User: The target is probable glutathione peroxidase 8, from Pentapetalae.

Target sequence: MATKEPESVYELSIEDAKGNNLALSQYKDKVLLIVNVASKCGMTNSNYTELNELYNRYKDKGLEILAFPCNQFGDEEPGTNDQITDFVCTRFKSEFPIFNKIEVNGENASPLYKFLKKGKWGIFGDDIQWNFAKFLVDKNGQAVQRYYPTTSPLTLEHDIKNLLNIS

Starting minibinder: QKKYSIEDVIEIFKKEIRSFFKRHHNDEGIDVEEIYKVFMKMVDDFFKNNKVPKEDQEKLKKEFEKTYREIVEEFLR

Modelled complex:
């Protein structure tokens, strides 16, 4: 009773960049690529470039990319949500949603990230290691793959196509 | 009881380092020292969550540092 855990991401809500509450169930039947992001990381340019390319290729085939700013790694996302959104839109012209800044580790970690981290991820620890860690969520709202921060977004393409059921 | 071999762990992280530099060695503004720090965070994560003994930690860090330098020199020459 008091220990009920979410069974899928669809039981969870997140905040958009303006602070509006959004139910993740709106993304039913989509494959989700969930990434914690930063504007001032050495991997920022390559990750946003490749995320944009993945989104451009697969947004009309059922891929959604959910980006969550987080300042917990190297203090590399210090700005306000407005500053972050302006930077991402101006510098990278990204079309995928950028959500409200969150924590991904610790007591105040987003419920979404608490759910994602509880998967059985082999030799991964529980915690997110750095900016641009990545999770794939299948069309049933289950986290099915986790990737290191250093794994380039385009290398996920085969896994994304498999989850989307396309060749 | 967690079961791992030092050899297997080294190969896992070696593959990750090579994959990164194979893709990104020509990127402008690549910060080799920041990337090293990220990989070492991943190594520390492994140590903590697999309760790796300290003597094995020292050995693994030595191997990762050597491996990282070799891969960087191979790709960024």
């Amino acid at each position: 009773m008091a220990t009920k855990e979410p069974e899928s991401v669809y039981e969870l809500s997140i905040e958009d960049a303006k602070g509006n509450n959004l139910a993740l169930s709106q993304y039913k039947d989509k494959v989700l690529l969930i990434v914690n992001v930063a504007s001032k990381c050495g991997m920022t340019n390559s990750n946003y470039t490749e995320l944009n390319e993945l989104y451009n290729r697969y947004k009309d085939k059922g891929l959604e990319i959910l980006a969550f700013p987080c300042n917990q790694f190297g203090d590399e996302e210090p700005g306000t949500n407005d500053q972050i959104t302006d930077f991402v839109c101006t510098r990278f012209k990204s079309e995928f949603p950028i959500f409200n800044k969150i924590e991904v580790n610790g007591e105040n970690a987003s419920p979404l990230y608490k759910f994602l981290k509880k998967g059985k991820w082999g030799i991964f620890g529980d915690d997110i290691q750095w900016n641009f860690a990545k999770f794939l969520v299948d069309k049933n709202g289950q986290a099915v793959q986790r990737y290191y921060p250093t794994t380039s977004p385009l290398t996920l393409e085969h896994d994304i196509k498999n989850l989307l059921n396309i060749s | 009881q967690k079961k791992y071999s030092i050899e297997d762990v080294i190969e896992i992280f070696k593959k990750e380092i090579r994959s990164f530099f194979k893709r990104h060695h020509n990127d402008e503004g690549i910060d080799v020292e920041e990337i090293y720090k990220v990989f070492m965070k991943m190594v520390d994560d492994f140590f903590k969550n697999n309760k790796v003994p300290k003597e094995d930690q020292e050995k693994l860090k030595k191997e990762f540092e050597k491996t990282y330098r070799e891969i960087v020199e191979e790709f960024l020459r």

Model: All structures and changes in binding described here are predicted, not measured.

User: What does Glu16→Lys + His24→Ala + Val38→Gln + Phe39→Lys do to the binder?

Model: Glu16 and His24 hydrogen-bond to target Thr151 and Ser152, respectively, while Val38 and Phe39 rest against target Thr150. The modelled interface deteriorates sharply, with no reliable bound arrangement. Burying polar groups may be costly, but no swap can be singled out.

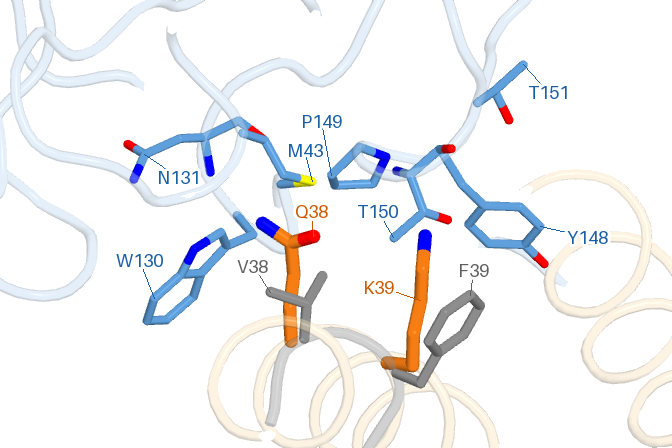
Val38→Gln + Phe39→Lys is overlaid on the earlier pose, with old side chains gray, new ones orange, and target residues, including Trp130 and Thr150, blue. The close-ups each come from a single predicted structure, whose polar contacts are dashed; the text follows the consensus of the predictions, so the two can differ.

User: And His24→Thr alone?

Model: His24 both touches and hydrogen-bonds to target Ser152. Predicted binding is greatly reduced, and the binder's placement becomes uncertain. Threonine may be too short to replace the ring.

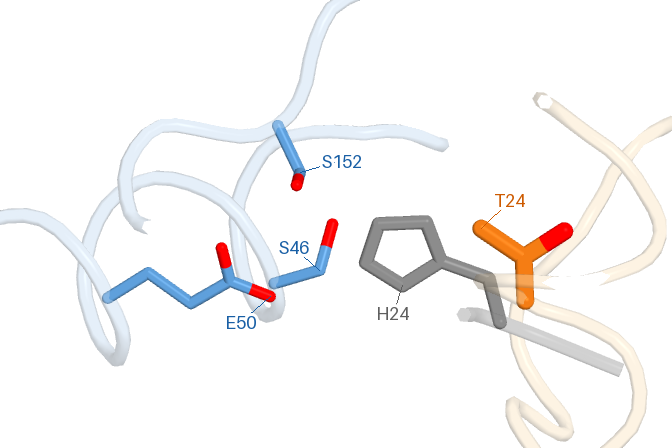
His24→Thr is shown with target Ser46, Glu50 and Ser152.

User: What about Phe20→Tyr + Arg23→Ser + Glu34→Gln + Phe46→Leu?

Model: On the target, Phe20 meets Thr150, Arg23 meets Ser152 and Thr155, Glu34 meets Cys41 and Gly42, and Phe46 meets Ile123. This variant is expected to hurt badly. No dependable complex emerges, perhaps because shortening binder residues 23 and 46 removes support.

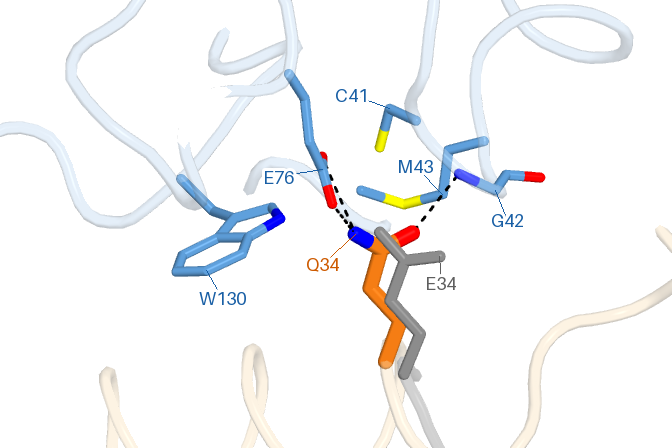
Glu34→Gln appears beside target Cys41, Gly42 and Glu76.

User: How does Asp27→Ala + Glu34→Lys + Phe39→Tyr + Asn49→Gln fare?

Model: Asp27, in a loop, grazes target Ser46. Glu34 hydrogen-bonds to the backbone of target Gly42, while Phe39 and Asn49 touch target Thr150 and Gly125. The predicted effect is strongly negative, with no clear docking. Lysine could relieve repulsion between binder Glu34 and target Glu76, but any such benefit seems outweighed.

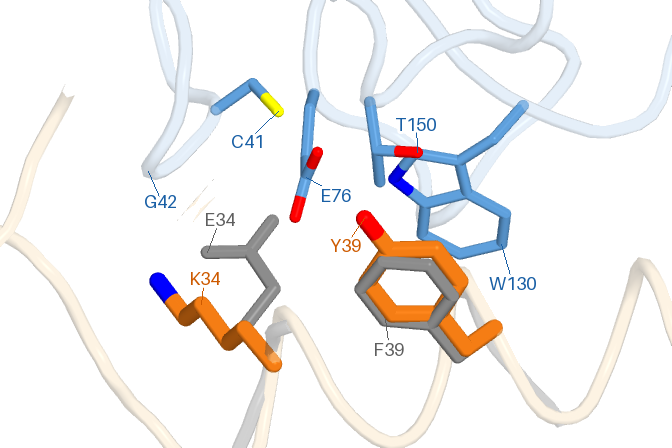
Glu34→Lys + Phe39→Tyr is overlaid on the earlier pose near target Gly42, Glu76 and Thr150.

User: What happens with Phe39→Lys + Asn49→Asp?

Model: These second-helix residues lie against target Thr150 and Gly125. The variant is predicted to bind far more weakly and cannot be placed reliably. Both swaps put charge at previously neutral contacts, which may be unfavorable.

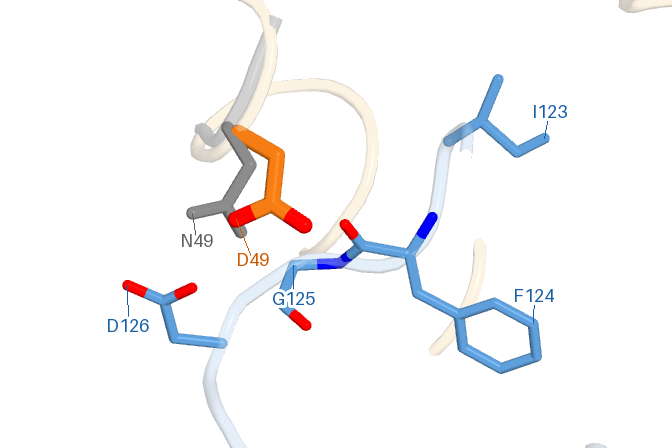
Asn49→Asp is overlaid on the earlier pose near target Gly125 and Asp126.

User: And Glu16→Met?

Model: Glu16, on the first helix, leans on target Tyr148 and hydrogen-bonds to target Thr151. Predicted binding is reduced, and the geometry is uncertain. Methionine has similar reach, so the loss of the carboxylate probably matters.

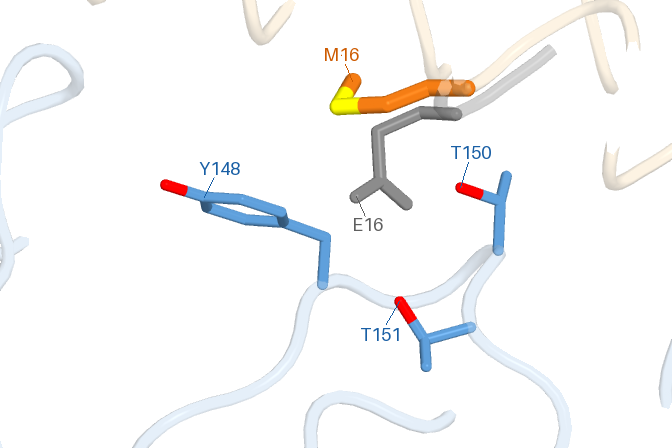
Glu16→Met is shown with target Tyr148, Thr150 and Thr151.

User: What about His24→Tyr + Glu34→Lys + Asn49→Tyr + Glu63→Arg?

Model: His24, Glu34 and Asn49 contact target Ser152, Gly42 and Gly125, respectively; Glu63, on the third helix, has no lasting target partner. The modelled interface deteriorates severely, leaving no trustworthy contacts to explain why. The starting design remains the current lead.

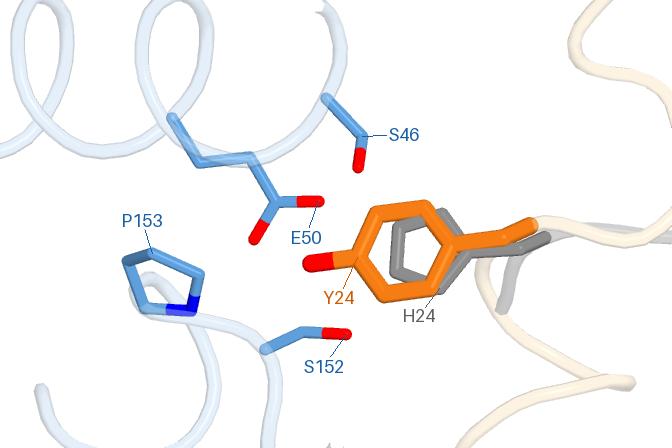
His24→Tyr is overlaid on the earlier pose near target Ser46, Glu50 and Ser152.

User: How does Ile30→Leu + Asn49→His fare?

Model: Ile30 sits in a loop without steady target contact, and Asn49 touches target Gly125. Predicted binding is improved, making this the current lead. His49 still meets that glycine and Leu30 gains no partner, so the contacts leave the gain unexplained. A ring may cover the glycine better, or leucine may suit the binder's loop.

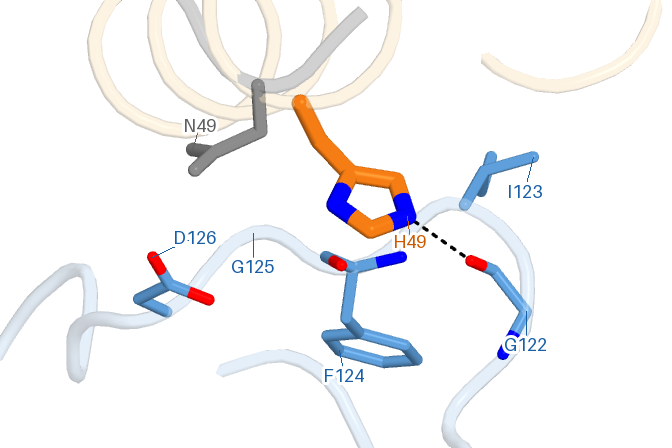
Asn49→His appears beside the target loop from Gly122 to Asp126.

User: What happens with Phe13→Asp + Glu34→Asn + Phe39→Leu + Lys41→Arg?

Model: In order, the old residues contact target Tyr148, Gly42, Thr150 and Trp130. Against the current lead, the predicted effect is strongly negative. No convincing complex forms, possibly because aromatic packing is lost at binder positions 13 and 39.

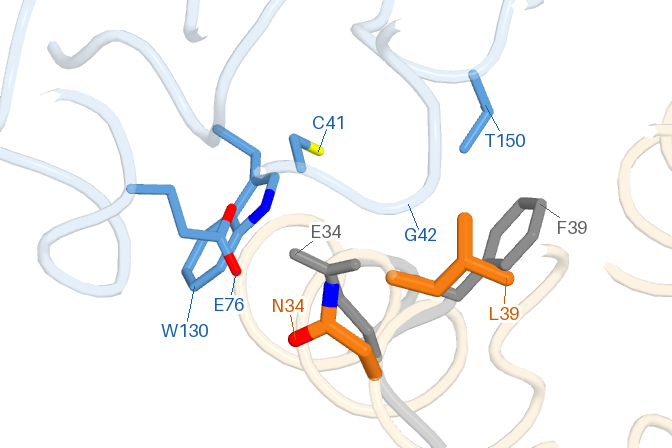
Glu34→Asn + Phe39→Leu is overlaid on the earlier pose near target Gly42, Trp130 and Thr150.

User: And Phe13→Ser + Arg23→Met?

Model: Phe13 touches target Tyr148. Arg23 lies along target Ser152 and Thr155 and now forms a salt bridge with target Glu50. The pair is expected to hurt greatly, and its placement is unresolved. Losing the ring, the charge or both could be responsible.

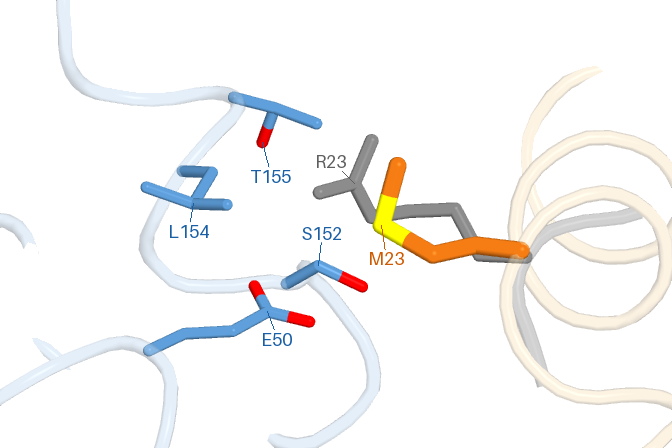
Arg23→Met is shown with target Glu50, Ser152 and Thr155.

User: What about Phe20→Leu + Met42→Phe?

Model: Phe20 covers target Thr150, and Met42 nestles against target Gln129 and Tyr148. Predicted binding is much reduced, with no credible bound position. Leucine may cover too little, or a rigid ring may not fit where flexible methionine does.

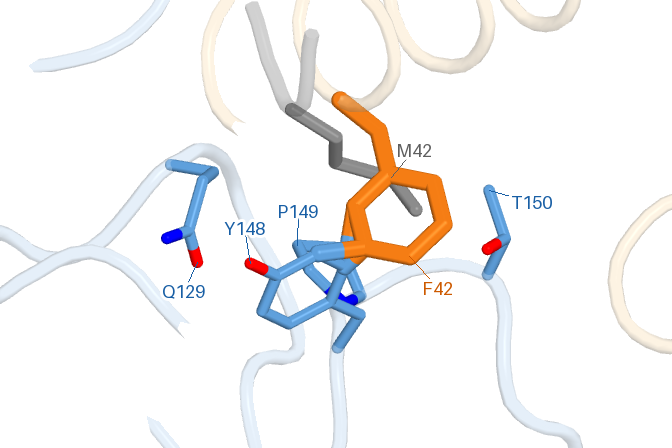
Met42→Phe appears among target Gln129, Tyr148 and Pro149.

User: What does Phe20→Tyr do alone?

Model: Phe20 reaches from the first helix to target Thr150. The modelled interface improves, and Tyr20 joins the current lead. It keeps that contact while others shift: binder Glu34 gains a hydrogen bond to target Trp130, and binder Lys41 reaches target Gln129. Meanwhile, binder Ile12 leaves target Ile123, and binder Phe13 and Glu16 leave target Tyr148. The hydroxyl may favor a slightly different seating. The earlier setback involving Tyr20 therefore probably reflects its accompanying residues.

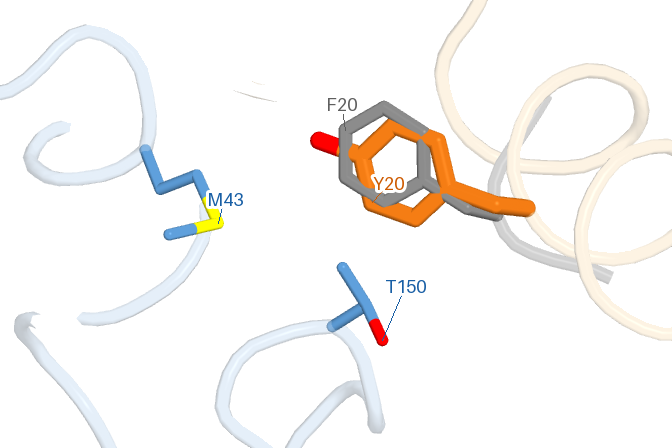
Phe20→Tyr is shown with target Met43 and Thr150.

User: How about Tyr20→Leu + His24→Glu + Glu34→Trp + Ile35→Leu?

Model: On the target, Tyr20 touches Thr150, His24 bonds to Ser152, Glu34 bonds to Gly42 and Trp130, and Ile35 touches Met43. This variant is predicted to bind much more weakly. Without a reliable structure the cause is unclear, though binder Glu24 could repel target Glu50, and Leu20 again removes a ring.

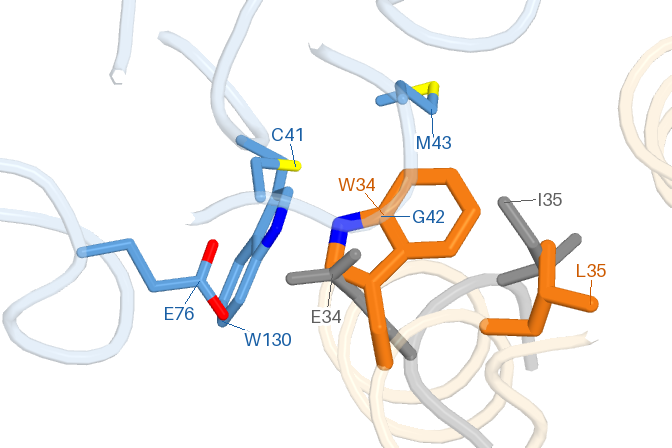
Glu34→Trp + Ile35→Leu appears near target Gly42, Met43 and Trp130.

User: And Val9→Gly + His24→Tyr + Glu34→His + Lys41→Ala?

Model: Val9 has no steady target contact. His24 and Glu34 make the hydrogen bonds just described, and Lys41 lies against target Gln129 and Trp130. The predicted effect is positive, and all these swaps pass into the current lead.

Tyr24 spreads across target Ser46, Glu50 and Ser152 and hydrogen-bonds to that glutamate, which loses its salt bridge to binder Arg23. His34 rests on target Cys41 and Gly42, and Ala41 still touches target Trp130. Gly9 only brushes target Ile123, which binder Tyr4 and Ile12 now contact, while binder Asp45 loses its contacts with target Phe124 and Tyr148.

Broader packing by Tyr24 and less repulsion from target Glu76 are plausible reasons, but neither is isolated. Tyr24 also appeared in a much poorer variant, so context seems to matter.

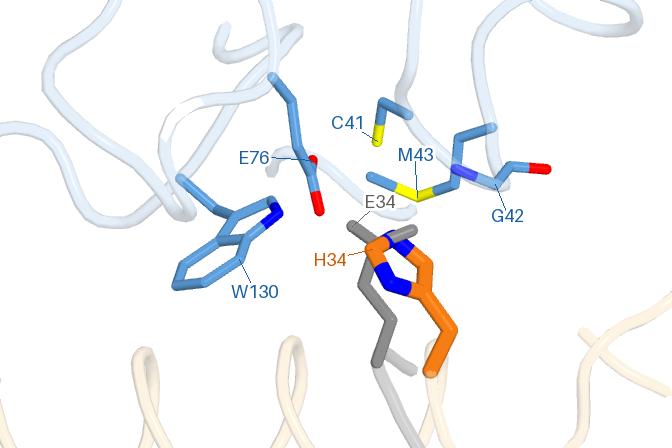
Glu34→His is shown with target Cys41, Gly42 and Glu76.

User: What does Glu58→Lys + Lys61→Arg do?

Model: Neither third-helix residue consistently touches the target. Predicted binding is essentially unchanged, so the current lead stays. The new side chains also find no partner, which probably explains this, although binder Glu16 gains hydrogen bonds to target Thr150 and Thr151.

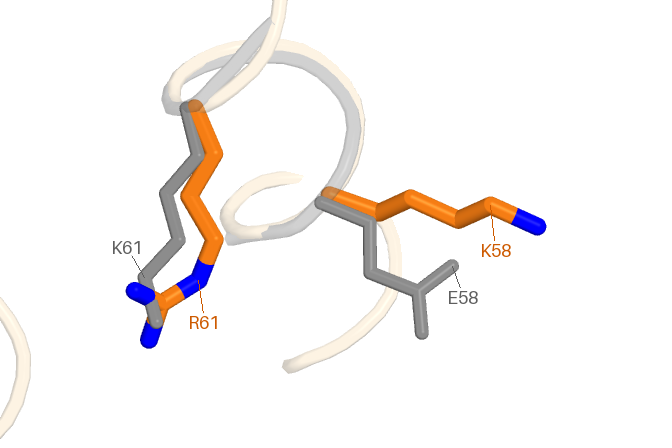
Glu58→Lys + Lys61→Arg is shown with no target residue close enough to draw.

User: What about Glu16→Trp + Arg23→Lys + Phe39→Leu + Met42→Thr?

Model: On the target, Glu16 touches Tyr148, Arg23 hydrogen-bonds to Ser152, Phe39 meets Thr150, and Met42 spans Gln129, Tyr148 and Pro149. The modelled interface deteriorates drastically, with no dependable arrangement. Crowding at binder position 16 or lost packing at 39 and 42 may contribute.

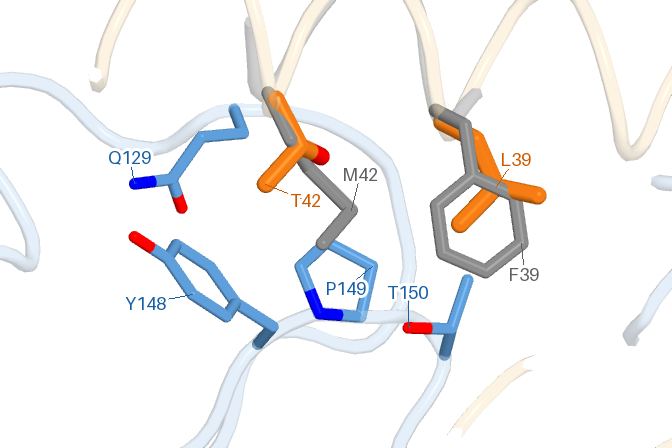
Met42→Thr + Phe39→Leu appears beside target Gln129, Tyr148 and Thr150.

User: Which design is best overall, and what does this target want?

Model: The best carries Val9→Gly + Phe20→Tyr + His24→Tyr + Ile30→Leu + Glu34→His + Lys41→Ala + Asn49→His. It is predicted to bind far more tightly than the start, with a confidently modelled interface.

Final sequence: QKKYSIEDGIEIFKKEIRSYFKRYHNDEGLDVEHIYKVFMAMVDDFFKHNKVPKEDQEKLKKEFEKTYREIVEEFLR

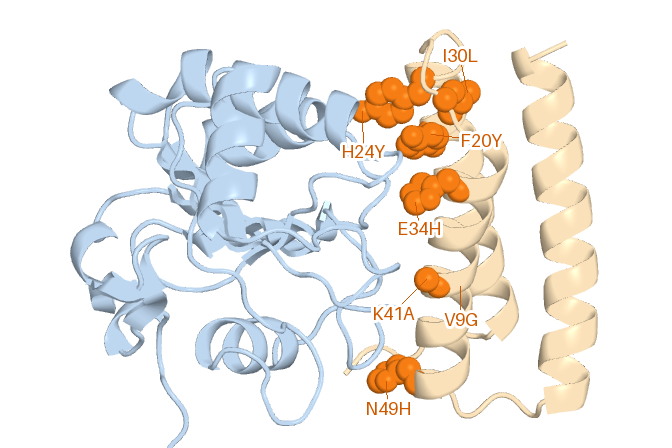
The whole complex shows the target in pale blue and the binder in pale orange, with side chains that differ from the start as orange spheres.

The predictions favor two helices presenting a largely nonpolar face. Binder Tyr20, Val38 and Phe39 surround target Thr150, and binder Met42 lies against target Gln129, Tyr148 and Pro149. Binder Ile12, Phe13 and Phe46 cover target Ile123, while binder Ile35 meets target Met43. Tyr20 is the only gain traced to a single swap.

Around that face, they favor polar partners: binder Arg23 and Tyr24 for target Ser152 and Glu50, binder Asp45 and Lys48 for target Asp127, and glutamate over methionine at binder position 16. Histidines at binder positions 34 and 49 appear to suit target Gly42 and Gly125, though only combined swaps support this.

The predictions disfavor threonine at binder position 24. With less certainty about individual swaps, they also argue against removing the rings at 13, 20 or 39, or replacing the binder's Arg23 or Met42.